Substitutions in an antibody Fv modelled against a mycobacterial DUF2249 protein

The starting design was an antibody Fv set against a DUF2249 domain-containing protein from Mycobacteriaceae. All structures were generated by modelling, and every effect on binding was predicted from them rather than measured.

Target sequence: MSEAELDARVLPRSEKHKTIFATFAELAAGESFVLLNDHEPEPLRLEFEREHPGSYGWEDLERGAGRGALWRTRISRLSSTAVPWILTDTTTTGDGTARSS

Starting design: VH: EVQLQESGPSLVKPSQTLSLTCSVTGDSITSNHWSWIRKFPGNKLEYMGYILYSGGTSYHPSLKSRISITRDTSKNQHYLQLSSVTTEDTATYYCANVFRSYWGEGTLVTVSA VL: DIVLTQSPATLSVTPGDSVSLSCRASQSTLLTFHWYQQKSHESPRLLIKYAKILQSGIPSRFSGSGSGTDFTLSINSVETEDFGMYFCQQASNSPYTFGGGTKLEIK

Co-folded model of the target and the binder:
């Protein structure tokens, strides 16, 4: 089975962010999609870290070399059964630090 | 208002190259990504490929050896070339932006000896 | 290639009826899934993008739902202007593919 791809290069700029996060929100635990981009998506990864700490996976499949080169990133929804406290979603974990994986 | 219009020959002989032009008015072609879609007899639609504003292209795998999508920003036009055509390439050809919110009127191309 | 199977192939209705058009994908797709209307002698028109988002200028009687492999276009209280062809499209796996269409006709 081919892995689903979201090609951000063909999305309107105003729709990129919301489409990517909506796509992620529709994943079941353990599912993933591949994001295609024409630049390194580090700002996006930082958003995932902030908004979904410990609940997303991020894997570089292809790193572009130079301007406009193809970047491919697998973005995964981590299992929700691995979250011990659903009612304790705060920026601070039990060790007193604000972290995300 | 953005408008797209396809133009080119309505009859092409087998083995020749089909060449179509999409003329865009109402916006610059560098403000969008552009695609070609065709509709076969029997209402089957095929997404042929696209060109990004950066110039990068993506093509349907079954067409990749025969297709070229290009553009000329000074004329505000983008182009489809499909080489080595057969009668199975008979279809109505549409240009559209890749967001599919703007479509041309379509042009019927018949491939016949 | 992801095959999109639309059903029914033809749907005959009276204005005022409410209908649902089905599109089933051969494998799971992302929300980059769209619906188009094509009336006789017209170009396709985007109705719904991202499975659920109604496009500007499209009447609110149209709606989209579904995810994964099963997608539905619903028309609440069909009007005479709604007759024509309806196509679904996925843009989650190359090559992008369309369904075979559903003809909505007056009966």
């Amino acid at each position: 089975m081919s892995e689903a791809e979201l090609d951000a290069r063909v999305l309107p700029r105003s729709e990129k962010h919301k489409t990517i996060f909506a796509t992620f929100a529709e994943l079941a635990a353990g599912e993933s999609f591949v994001l295609l981009n024409d630049h390194e998506p580090e700002p996006l990864r930082l958003e995932f870290e902030r908004e979904h700490p410990g609940s997303y996976g991020w894997e570089d499949l292809e790193r572009g070399a130079g301007r406009g080169a193809l970047w491919r990133t697998r973005i995964s929804r981590l299992s929700s059964t691995a979250v011990p406290w659903i009612l304790t979603d705060t920026t601070t974990t039990g060790d007193g630090t604000a972290r995300s994986s | 208002e953005v408008q797209l219009q396809e133009s080119g020959p309505s009859l092409v002989k087998p083995s020749q190259t089909l060449s179509l032009t999409c003329s865009v008015t109402g916006d610059s072609i560098t403000s969008n990504h552009w695609s070609w879609i065709r509709k076969f007899p029997g209402n089957k639609l095929e997404y042929m490929g696209y060109i990004l504003y950066s110039g990068g292209t993506s093509y349907h795998p079954s067409l990749k050896s025969r297709i070229s999508i290009t553009r000329d920003t000074s004329k505000n036009q983008h182009y489809l070339q499909l080489s080595s055509v057969t009668t199975e390439d008979t279809a109505t050809y549409y240009c559209a932006n890749v967001f599919r919110s703007y479509w041309g009127e379509g042009t019927l191309v018949t491939v016949s000896a | 290639d992801i095959v999109l199977t639309q059903s029914p192939a033809t749907l005959s209705v009276t204005p005022g009826d409410s209908v649902s058009l089905s599109c089933r994908a051969s494998q799971s797709t992302l929300l980059t899934f769209h619906w188009y209307q094509q009336k006789s002698h017209e170009s396709p028109r985007l109705l719904i993008k991202y499975a659920k988002i109604l496009q500007s200028g499209i009447p609110s009687r149209f709606s989209g739902s579904g995810s994964g492999t099963d997608f539905t276009l619903s028309i609440n209280s069909v009007e005479t202007e709604d007759f024509g062809m309806y196509f679904c499209q996925q843009a989650s796996n190359s090559p992008y593919t369309f369904g075979g269409g559903t003809k909505l006709e007056i009966k």

Numbering runs sequentially along each chain, and binder residues are marked heavy or light. Heavy His33, Tyr50, Leu52, Val98 and Phe99 gathered around target Val10. Light Gln27, Ser92 and Asn93 hydrogen-bonded to the target's N-terminal segment, and light Leu30 lay in a largely hydrophobic patch nearby. Light Tyr50 rested against target Leu11, Glu15 and Thr19, while light Lys49 and Lys52 formed salt bridges with target Glu15 and Glu26, respectively.

1. The first mutant changed light leucine 30 to tyrosine and light alanine 91 to valine. The leucine had packed against target Ala4, Glu5, Leu6, Thr23 and Phe33, whereas the alanine only grazed Glu5. The binder bearing both was predicted to underperform the starting design, which remained the working design. It could not be placed confidently on the target. Either larger side chain may have crowded the interface.

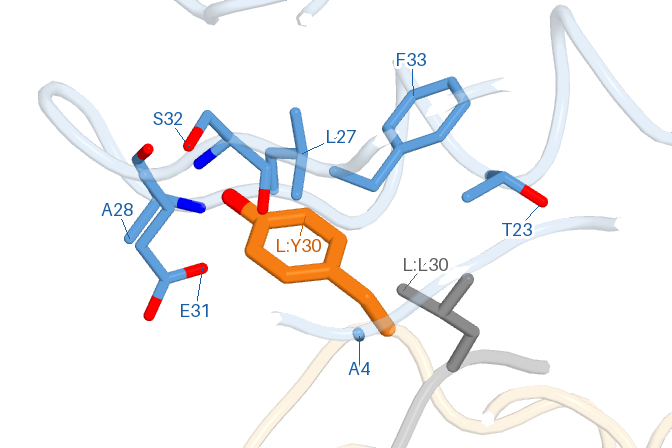
Light leucine 30 to tyrosine, overlaid on the earlier pose near target Ala4, Thr23 and Phe33, with the old side chain gray, the new one orange and target residues blue. In every panel, a dashed line is a polar contact in that particular model; the description keeps to bonds found in a majority of the models.

2. Light leucine 30 to isoleucine altered the same hydrophobic contact on its own. Computed scoring placed it below the working design, and no reliable pose emerged. Since the two residues share size and hydrophobicity, the patch probably depended on leucine's shape, which branches farther from the backbone.

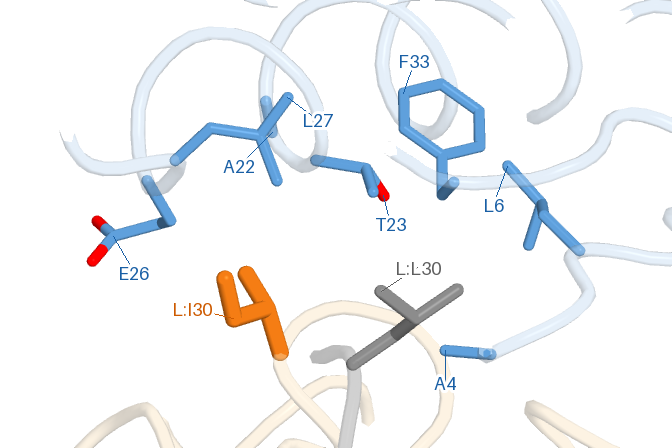
Light leucine 30 to isoleucine, overlaid on the earlier pose among target Ala4, Leu6, Thr23 and Phe33.

3. Heavy phenylalanine 99 to glycine was paired with light serine 92 to glycine. The ring had covered target Val10, Leu11 and Pro12, and the serine had shared a backbone hydrogen bond with target Glu5. This mutant was expected to bind less avidly than the working design. Its placement was uncertain. Glycine may have loosened either loop, but the two effects could not be separated.

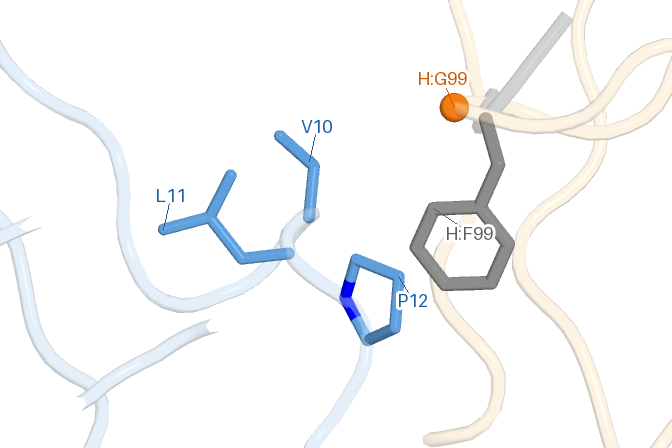
Heavy phenylalanine 99 to glycine, superimposed on the earlier pose beside target Val10, Leu11 and Pro12.

4. Light threonine 32 to glycine removed a side chain that only brushed target Leu6. The predicted outcome was a loss of affinity, with no dependable pose. So faint a contact hardly explained the loss, although a side chain here may help the loop hold its shape.

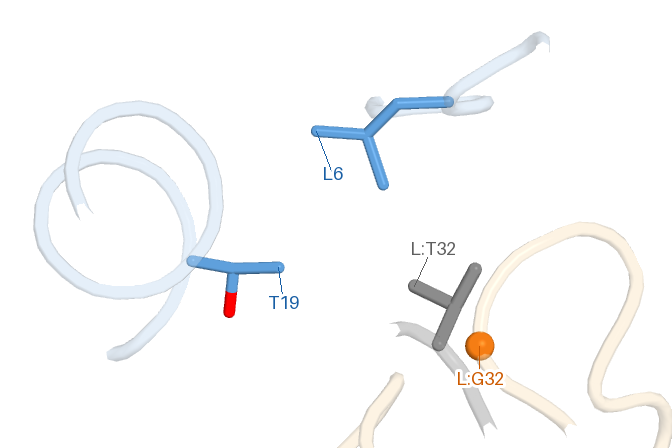
Light threonine 32 to glycine, with target Leu6 and Thr19.

5. Light tyrosine 50 to valine replaced a residue that lay against target Leu11, Glu15 and Thr19 and hydrogen-bonded to Glu15. The binder bearing valine underperformed the working design in the predictions. Its contacts could not be assigned, but a short aliphatic side chain would presumably span less of this surface and offer no hydrogen bond.

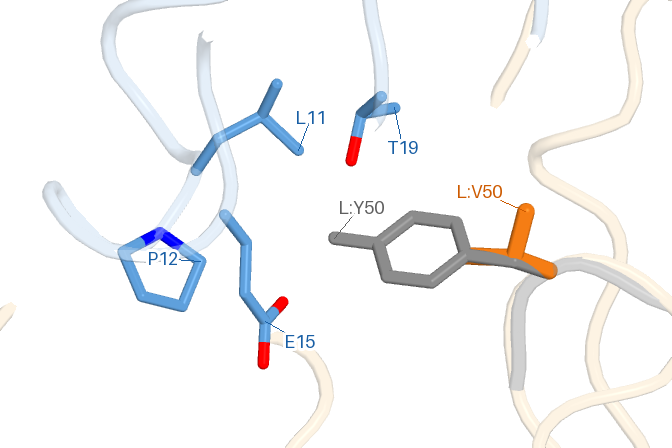
Light tyrosine 50 to valine, overlaid on the earlier pose near target Leu11, Glu15 and Thr19.

6. Light leucine 30 to methionine and light serine 92 to arginine altered the residue in the target's Ala4 and Phe33 patch and the backbone partner of its Glu5. Modelling placed the pair below the working design and gave no trustworthy pose. Flexible methionine may have fitted the patch less well, or arginine may have been too bulky where the backbones met.

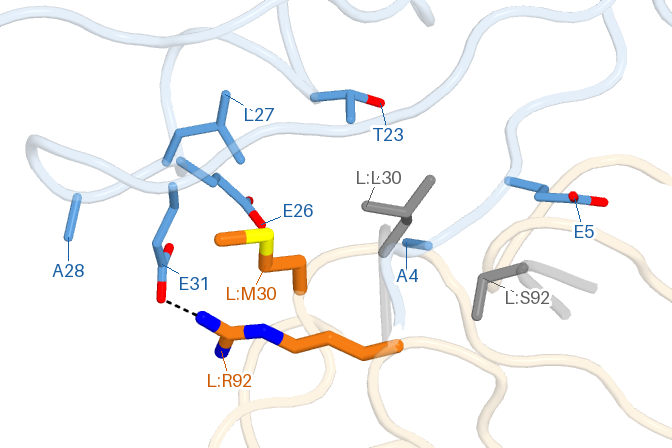
Light leucine 30 to methionine and light serine 92 to arginine, with target Ala4, Glu5, Thr23 and Leu27.

7. Light tyrosine 50 to asparagine exchanged the ring on target Leu11, Glu15 and Thr19 for a small amide. The mutant was predicted to bind less avidly than the working design. No pose was convincing. Hydrogen-bonding capacity without the reach and surface of the ring was apparently insufficient.

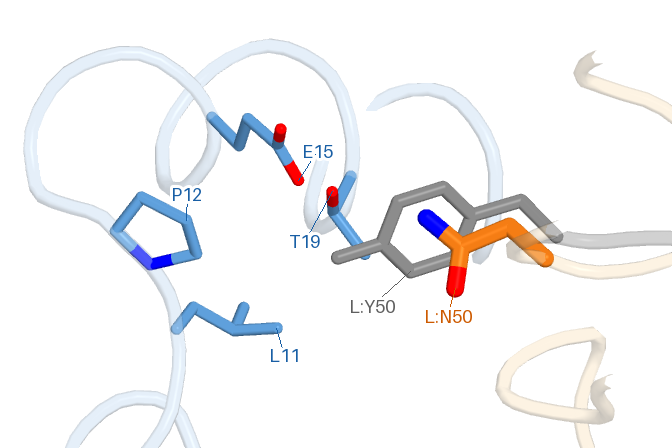
Light tyrosine 50 to asparagine, with target Leu11, Pro12, Glu15 and Thr19.

8. Light tyrosine 50 to phenylalanine removed only the hydroxyl from the residue that hydrogen-bonded to target Glu15. The computed result was a loss of affinity, and the binding geometry was unresolved. Together with valine and asparagine, this suggested that the site favored both the ring and its polar tip.

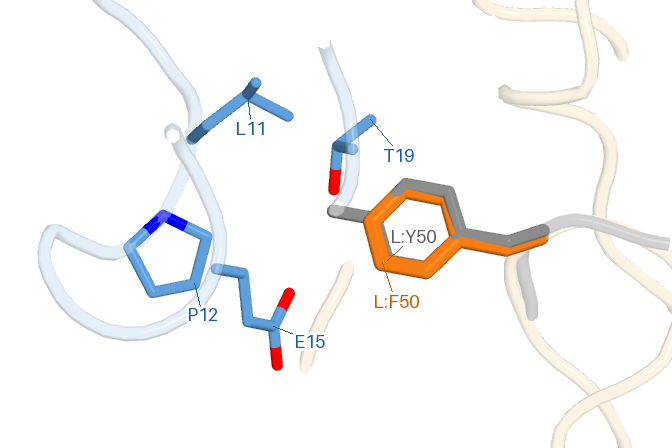
Light tyrosine 50 to phenylalanine, laid onto the earlier pose beside target Leu11, Glu15 and Thr19.

9. Light leucine 30 to aspartate put a charge at the position contacting target Ala4, Leu6 and Phe33. The binder bearing it was predicted to underperform the working design and had no well-defined pose. Burying a carboxylate among nonpolar groups was probably costly, consistent with a patch that selected for both hydrophobicity and shape.

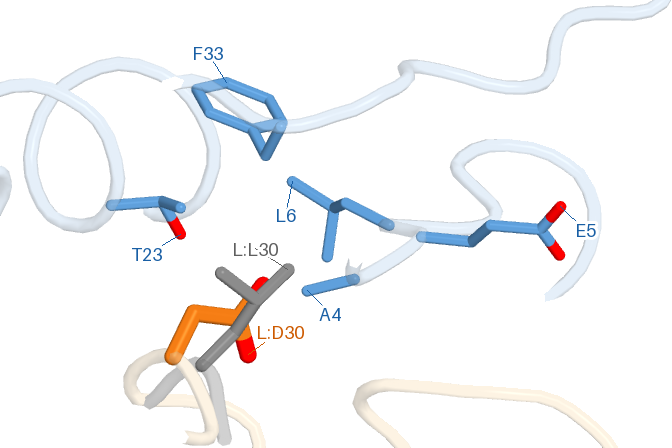
Light leucine 30 to aspartate, overlaid on the earlier pose among target Ala4, Leu6, Thr23 and Phe33.

10. Light serine 92 to lysine lengthened the residue whose backbone bonded to target Glu5. Computed scoring put it below the working design, without a secure placement. Although the neighboring target residues were acidic, the close approach of the backbones may have suited a small side chain better than a long cationic one.

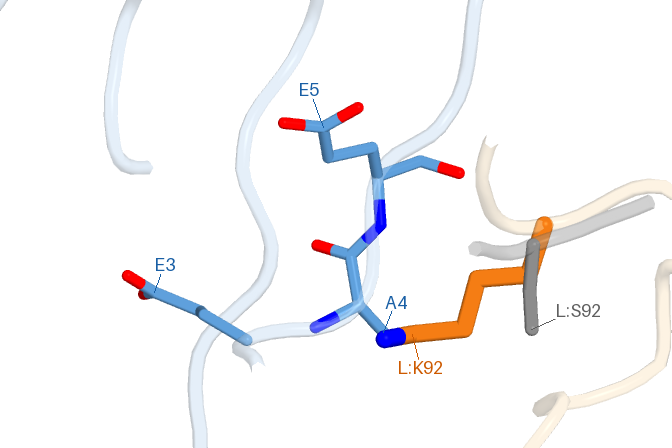
Light serine 92 to lysine, superimposed on the earlier pose near target Glu3, Ala4 and Glu5.

11. Heavy serine 54 to asparagine accompanied heavy phenylalanine 99 to serine. The old serine had no stable target contact, while the phenylalanine packed against target Val10, Leu11 and Pro12. The mutant was expected to bind more avidly and became the working design. Heavy Asn54 still made no lasting contact, and heavy Ser99 merely grazed target Pro12. These contacts did not explain the gain, though the ring appeared dispensable.

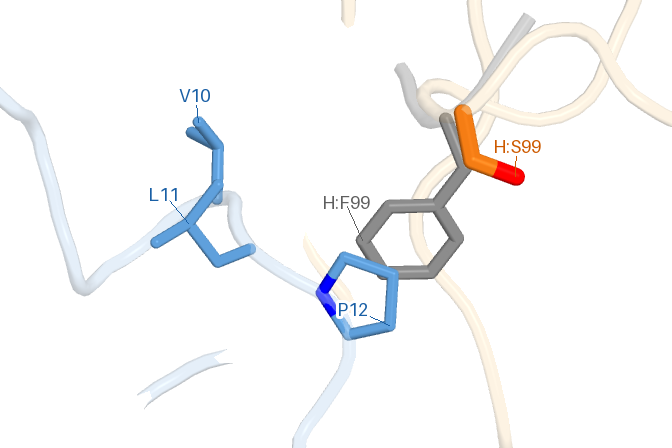
Heavy phenylalanine 99 to serine, with target Val10, Leu11 and Pro12.

12. This mutant combined heavy leucine 52 to phenylalanine, light glutamine 27 to tryptophan and light asparagine 93 to tyrosine. The leucine had brushed target Arg9 and Val10, the glutamine had touched Met1 and hydrogen-bonded to Ser2, and the asparagine had bonded to Ser2 and the backbone of Glu3 and Glu5. A large loss of affinity was predicted, and no credible pose was found. Bulky aromatics plausibly disrupted the polar network along the target's N-terminus, but no single substitution could be blamed.

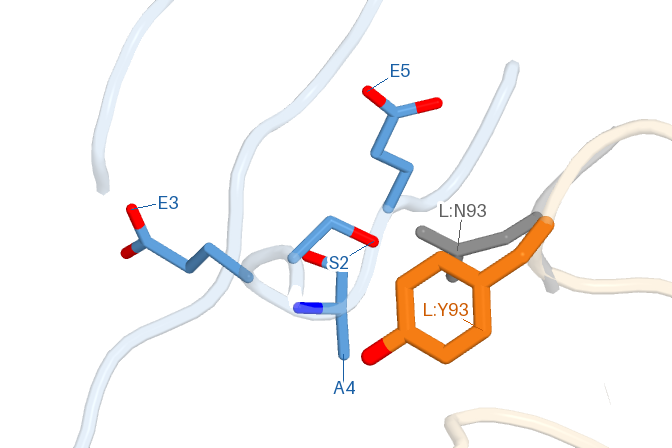
Light asparagine 93 to tyrosine, overlaid on the earlier pose along target Ser2, Glu3, Ala4 and Glu5.

13. Heavy histidine 33 to tyrosine replaced a residue that hydrogen-bonded to the backbone of target Arg9 and leaned on Val10. The binder bearing tyrosine was predicted to outperform the working design and was carried forward. Heavy Tyr33 kept the Val10 contact without the hydrogen bond, and heavy Tyr53 newly met target Asp38. The larger ring may have covered the valine better or settled the neighboring loop against the target.

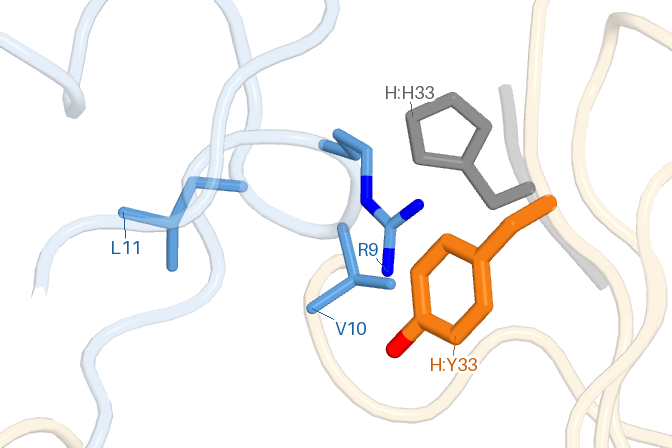
Heavy histidine 33 to tyrosine, with target Arg9, Val10 and Leu11.

14. Light tyrosine 50 to tryptophan was combined with light lysine 52 to glutamate. The tyrosine had engaged target Leu11, Glu15 and Thr19, and the lysine had formed a salt bridge with target Glu26. Modelling placed the mutant far below the working design and left its contacts undetermined. Repulsion from Glu26 was a likely contributor, although the larger ring, lacking a hydroxyl, could also have mattered.

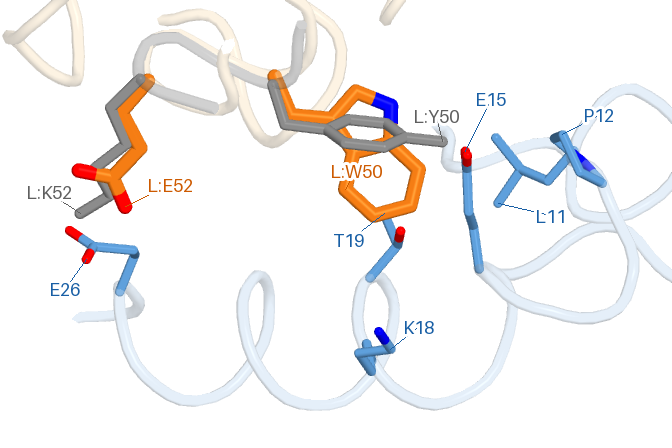
Light tyrosine 50 to tryptophan and light lysine 52 to glutamate, laid onto the earlier pose near target Leu11, Glu15, Thr19 and Glu26.

15. Heavy tyrosine 33 to methionine came with light glutamine 27 to asparagine. The tyrosine had rested on target Val10, while the glutamine had touched Met1 and bonded to the Ser2 backbone. The mutant was expected to bind far less avidly than the working design and could not be positioned reliably. Loss of the ring, the amide's shorter reach, or both may have been responsible.

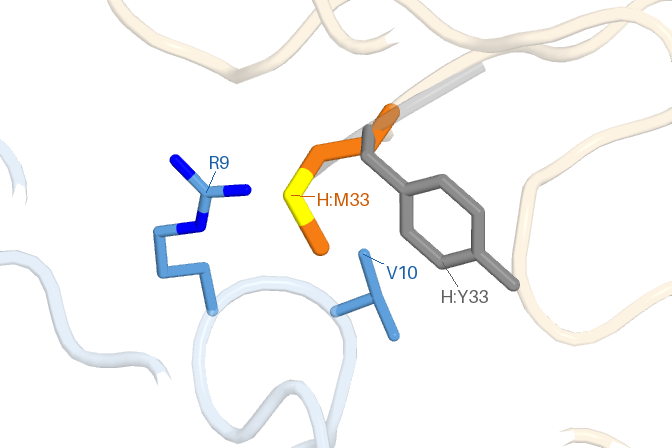
Heavy tyrosine 33 to methionine, with target Arg9 and Val10.

16. Heavy tyrosine 33 to isoleucine and light threonine 32 to phenylalanine replaced the ring on target Val10 and a residue that skimmed target Leu6 and Thr19. The predicted outcome was a large loss of affinity, with no settled pose. Isoleucine may have covered the valine poorly, and phenylalanine may have lacked room, but neither was tested alone.

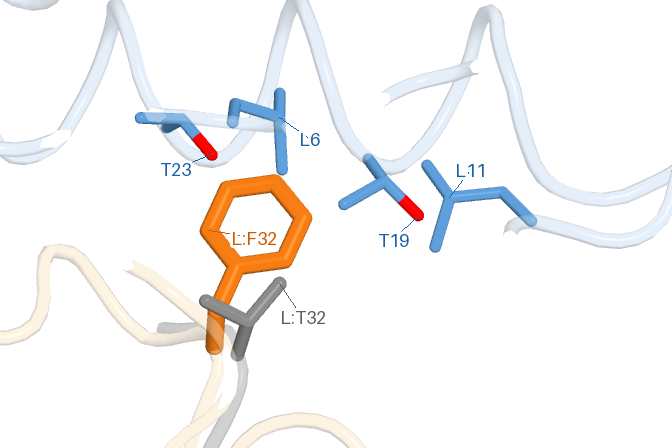
Light threonine 32 to phenylalanine, overlaid on the earlier pose among target Leu6, Leu11, Thr19 and Thr23.

17. Light threonine 32 to asparagine changed only the residue that skimmed target Leu6 and Thr19. The binder bearing it outperformed the working design in the predictions and took its place. Light Asn32 made glancing contact with target Glu5 and Leu6, too little to explain the gain. A modest polar side chain may have suited the edge of this target strand.

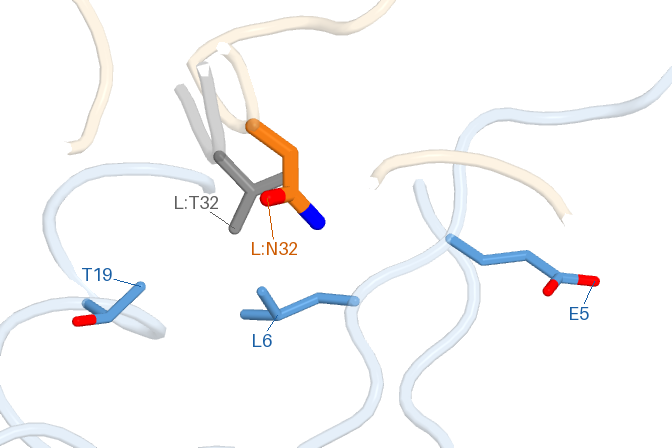
Light threonine 32 to asparagine, with target Glu5, Leu6 and Thr19.

18. Heavy valine 98 to proline, heavy serine 99 to leucine and light threonine 29 to isoleucine were introduced together. In the working design only the serine had a steady contact, a hydrogen bond to the backbone of target Val10. Computed scoring placed the mutant above that design, and all three were retained. Heavy Leu99 just brushed Val10, and the other two made no persistent contact. Elsewhere, light Asn32 gained a hydrogen bond to the target Glu5 backbone, light Ser67 met target Glu26, and light Lys49 lost its packing against target Glu15 while still forming a salt bridge. The benefit may therefore have arisen indirectly, through loop shape.

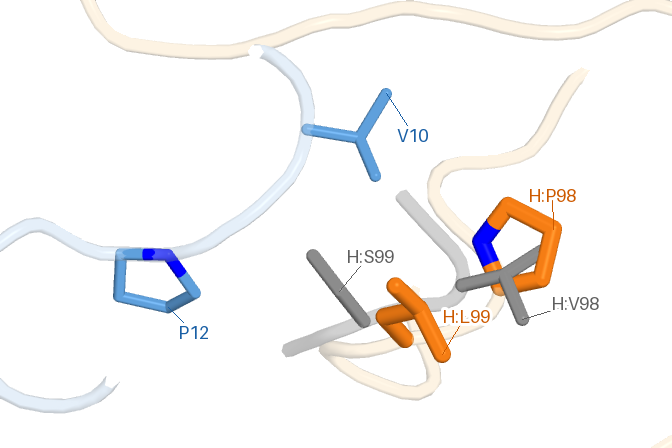
Heavy serine 99 to leucine and heavy valine 98 to proline, with target Val10 and Pro12.

Mutant 18 was the best design overall, with a confidently modelled interface and predicted binding far better than that of the start. It carried heavy Tyr33, Asn54, Pro98 and Leu99, together with light Ile29 and Asn32.

Final design: VH: EVQLQESGPSLVKPSQTLSLTCSVTGDSITSNYWSWIRKFPGNKLEYMGYILYNGGTSYHPSLKSRISITRDTSKNQHYLQLSSVTTEDTATYYCANPLRSYWGEGTLVTVSA VL: DIVLTQSPATLSVTPGDSVSLSCRASQSILLNFHWYQQKSHESPRLLIKYAKILQSGIPSRFSGSGSGTDFTLSINSVETEDFGMYFCQQASNSPYTFGGGTKLEIK

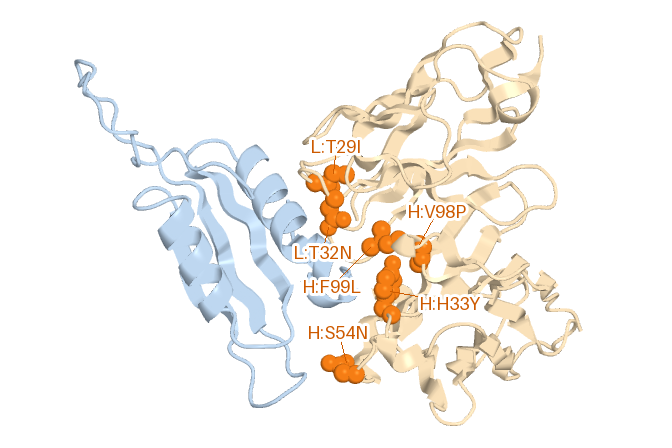
The whole final complex, with the target pale blue, the binder pale orange and side chains that differ from the start as orange spheres.

Taken together, the predictions favored closely fitted hydrophobic contacts bordered by polar ones. On the heavy chain, this meant aromatic Tyr33 and Tyr50 against target Val10, Leu52 and Tyr53 against target Arg9, and tyrosine hydrogen bonds to target Asp7 and Asp38. On the light chain, it meant leucine at 30 for the target's Ala4, Thr23 and Phe33 patch, tyrosine at 50 over target Leu11 and Thr19, and lysines at 49 and 52 opposite target Glu15 and Glu26. The target's N-terminal segment was best served by neutral hydrogen-bonding residues, namely light Gln27, Asn32, Ser92 and Asn93. The predictions disfavored every tested replacement of light Leu30 or Tyr50, as well as glycine at light 32 and lysine at light 92. Less certainly, because the evidence came from combined substitutions, they argued against aromatics along the target's N-terminus, an acid facing its Glu26, and loss of the ring at heavy 33.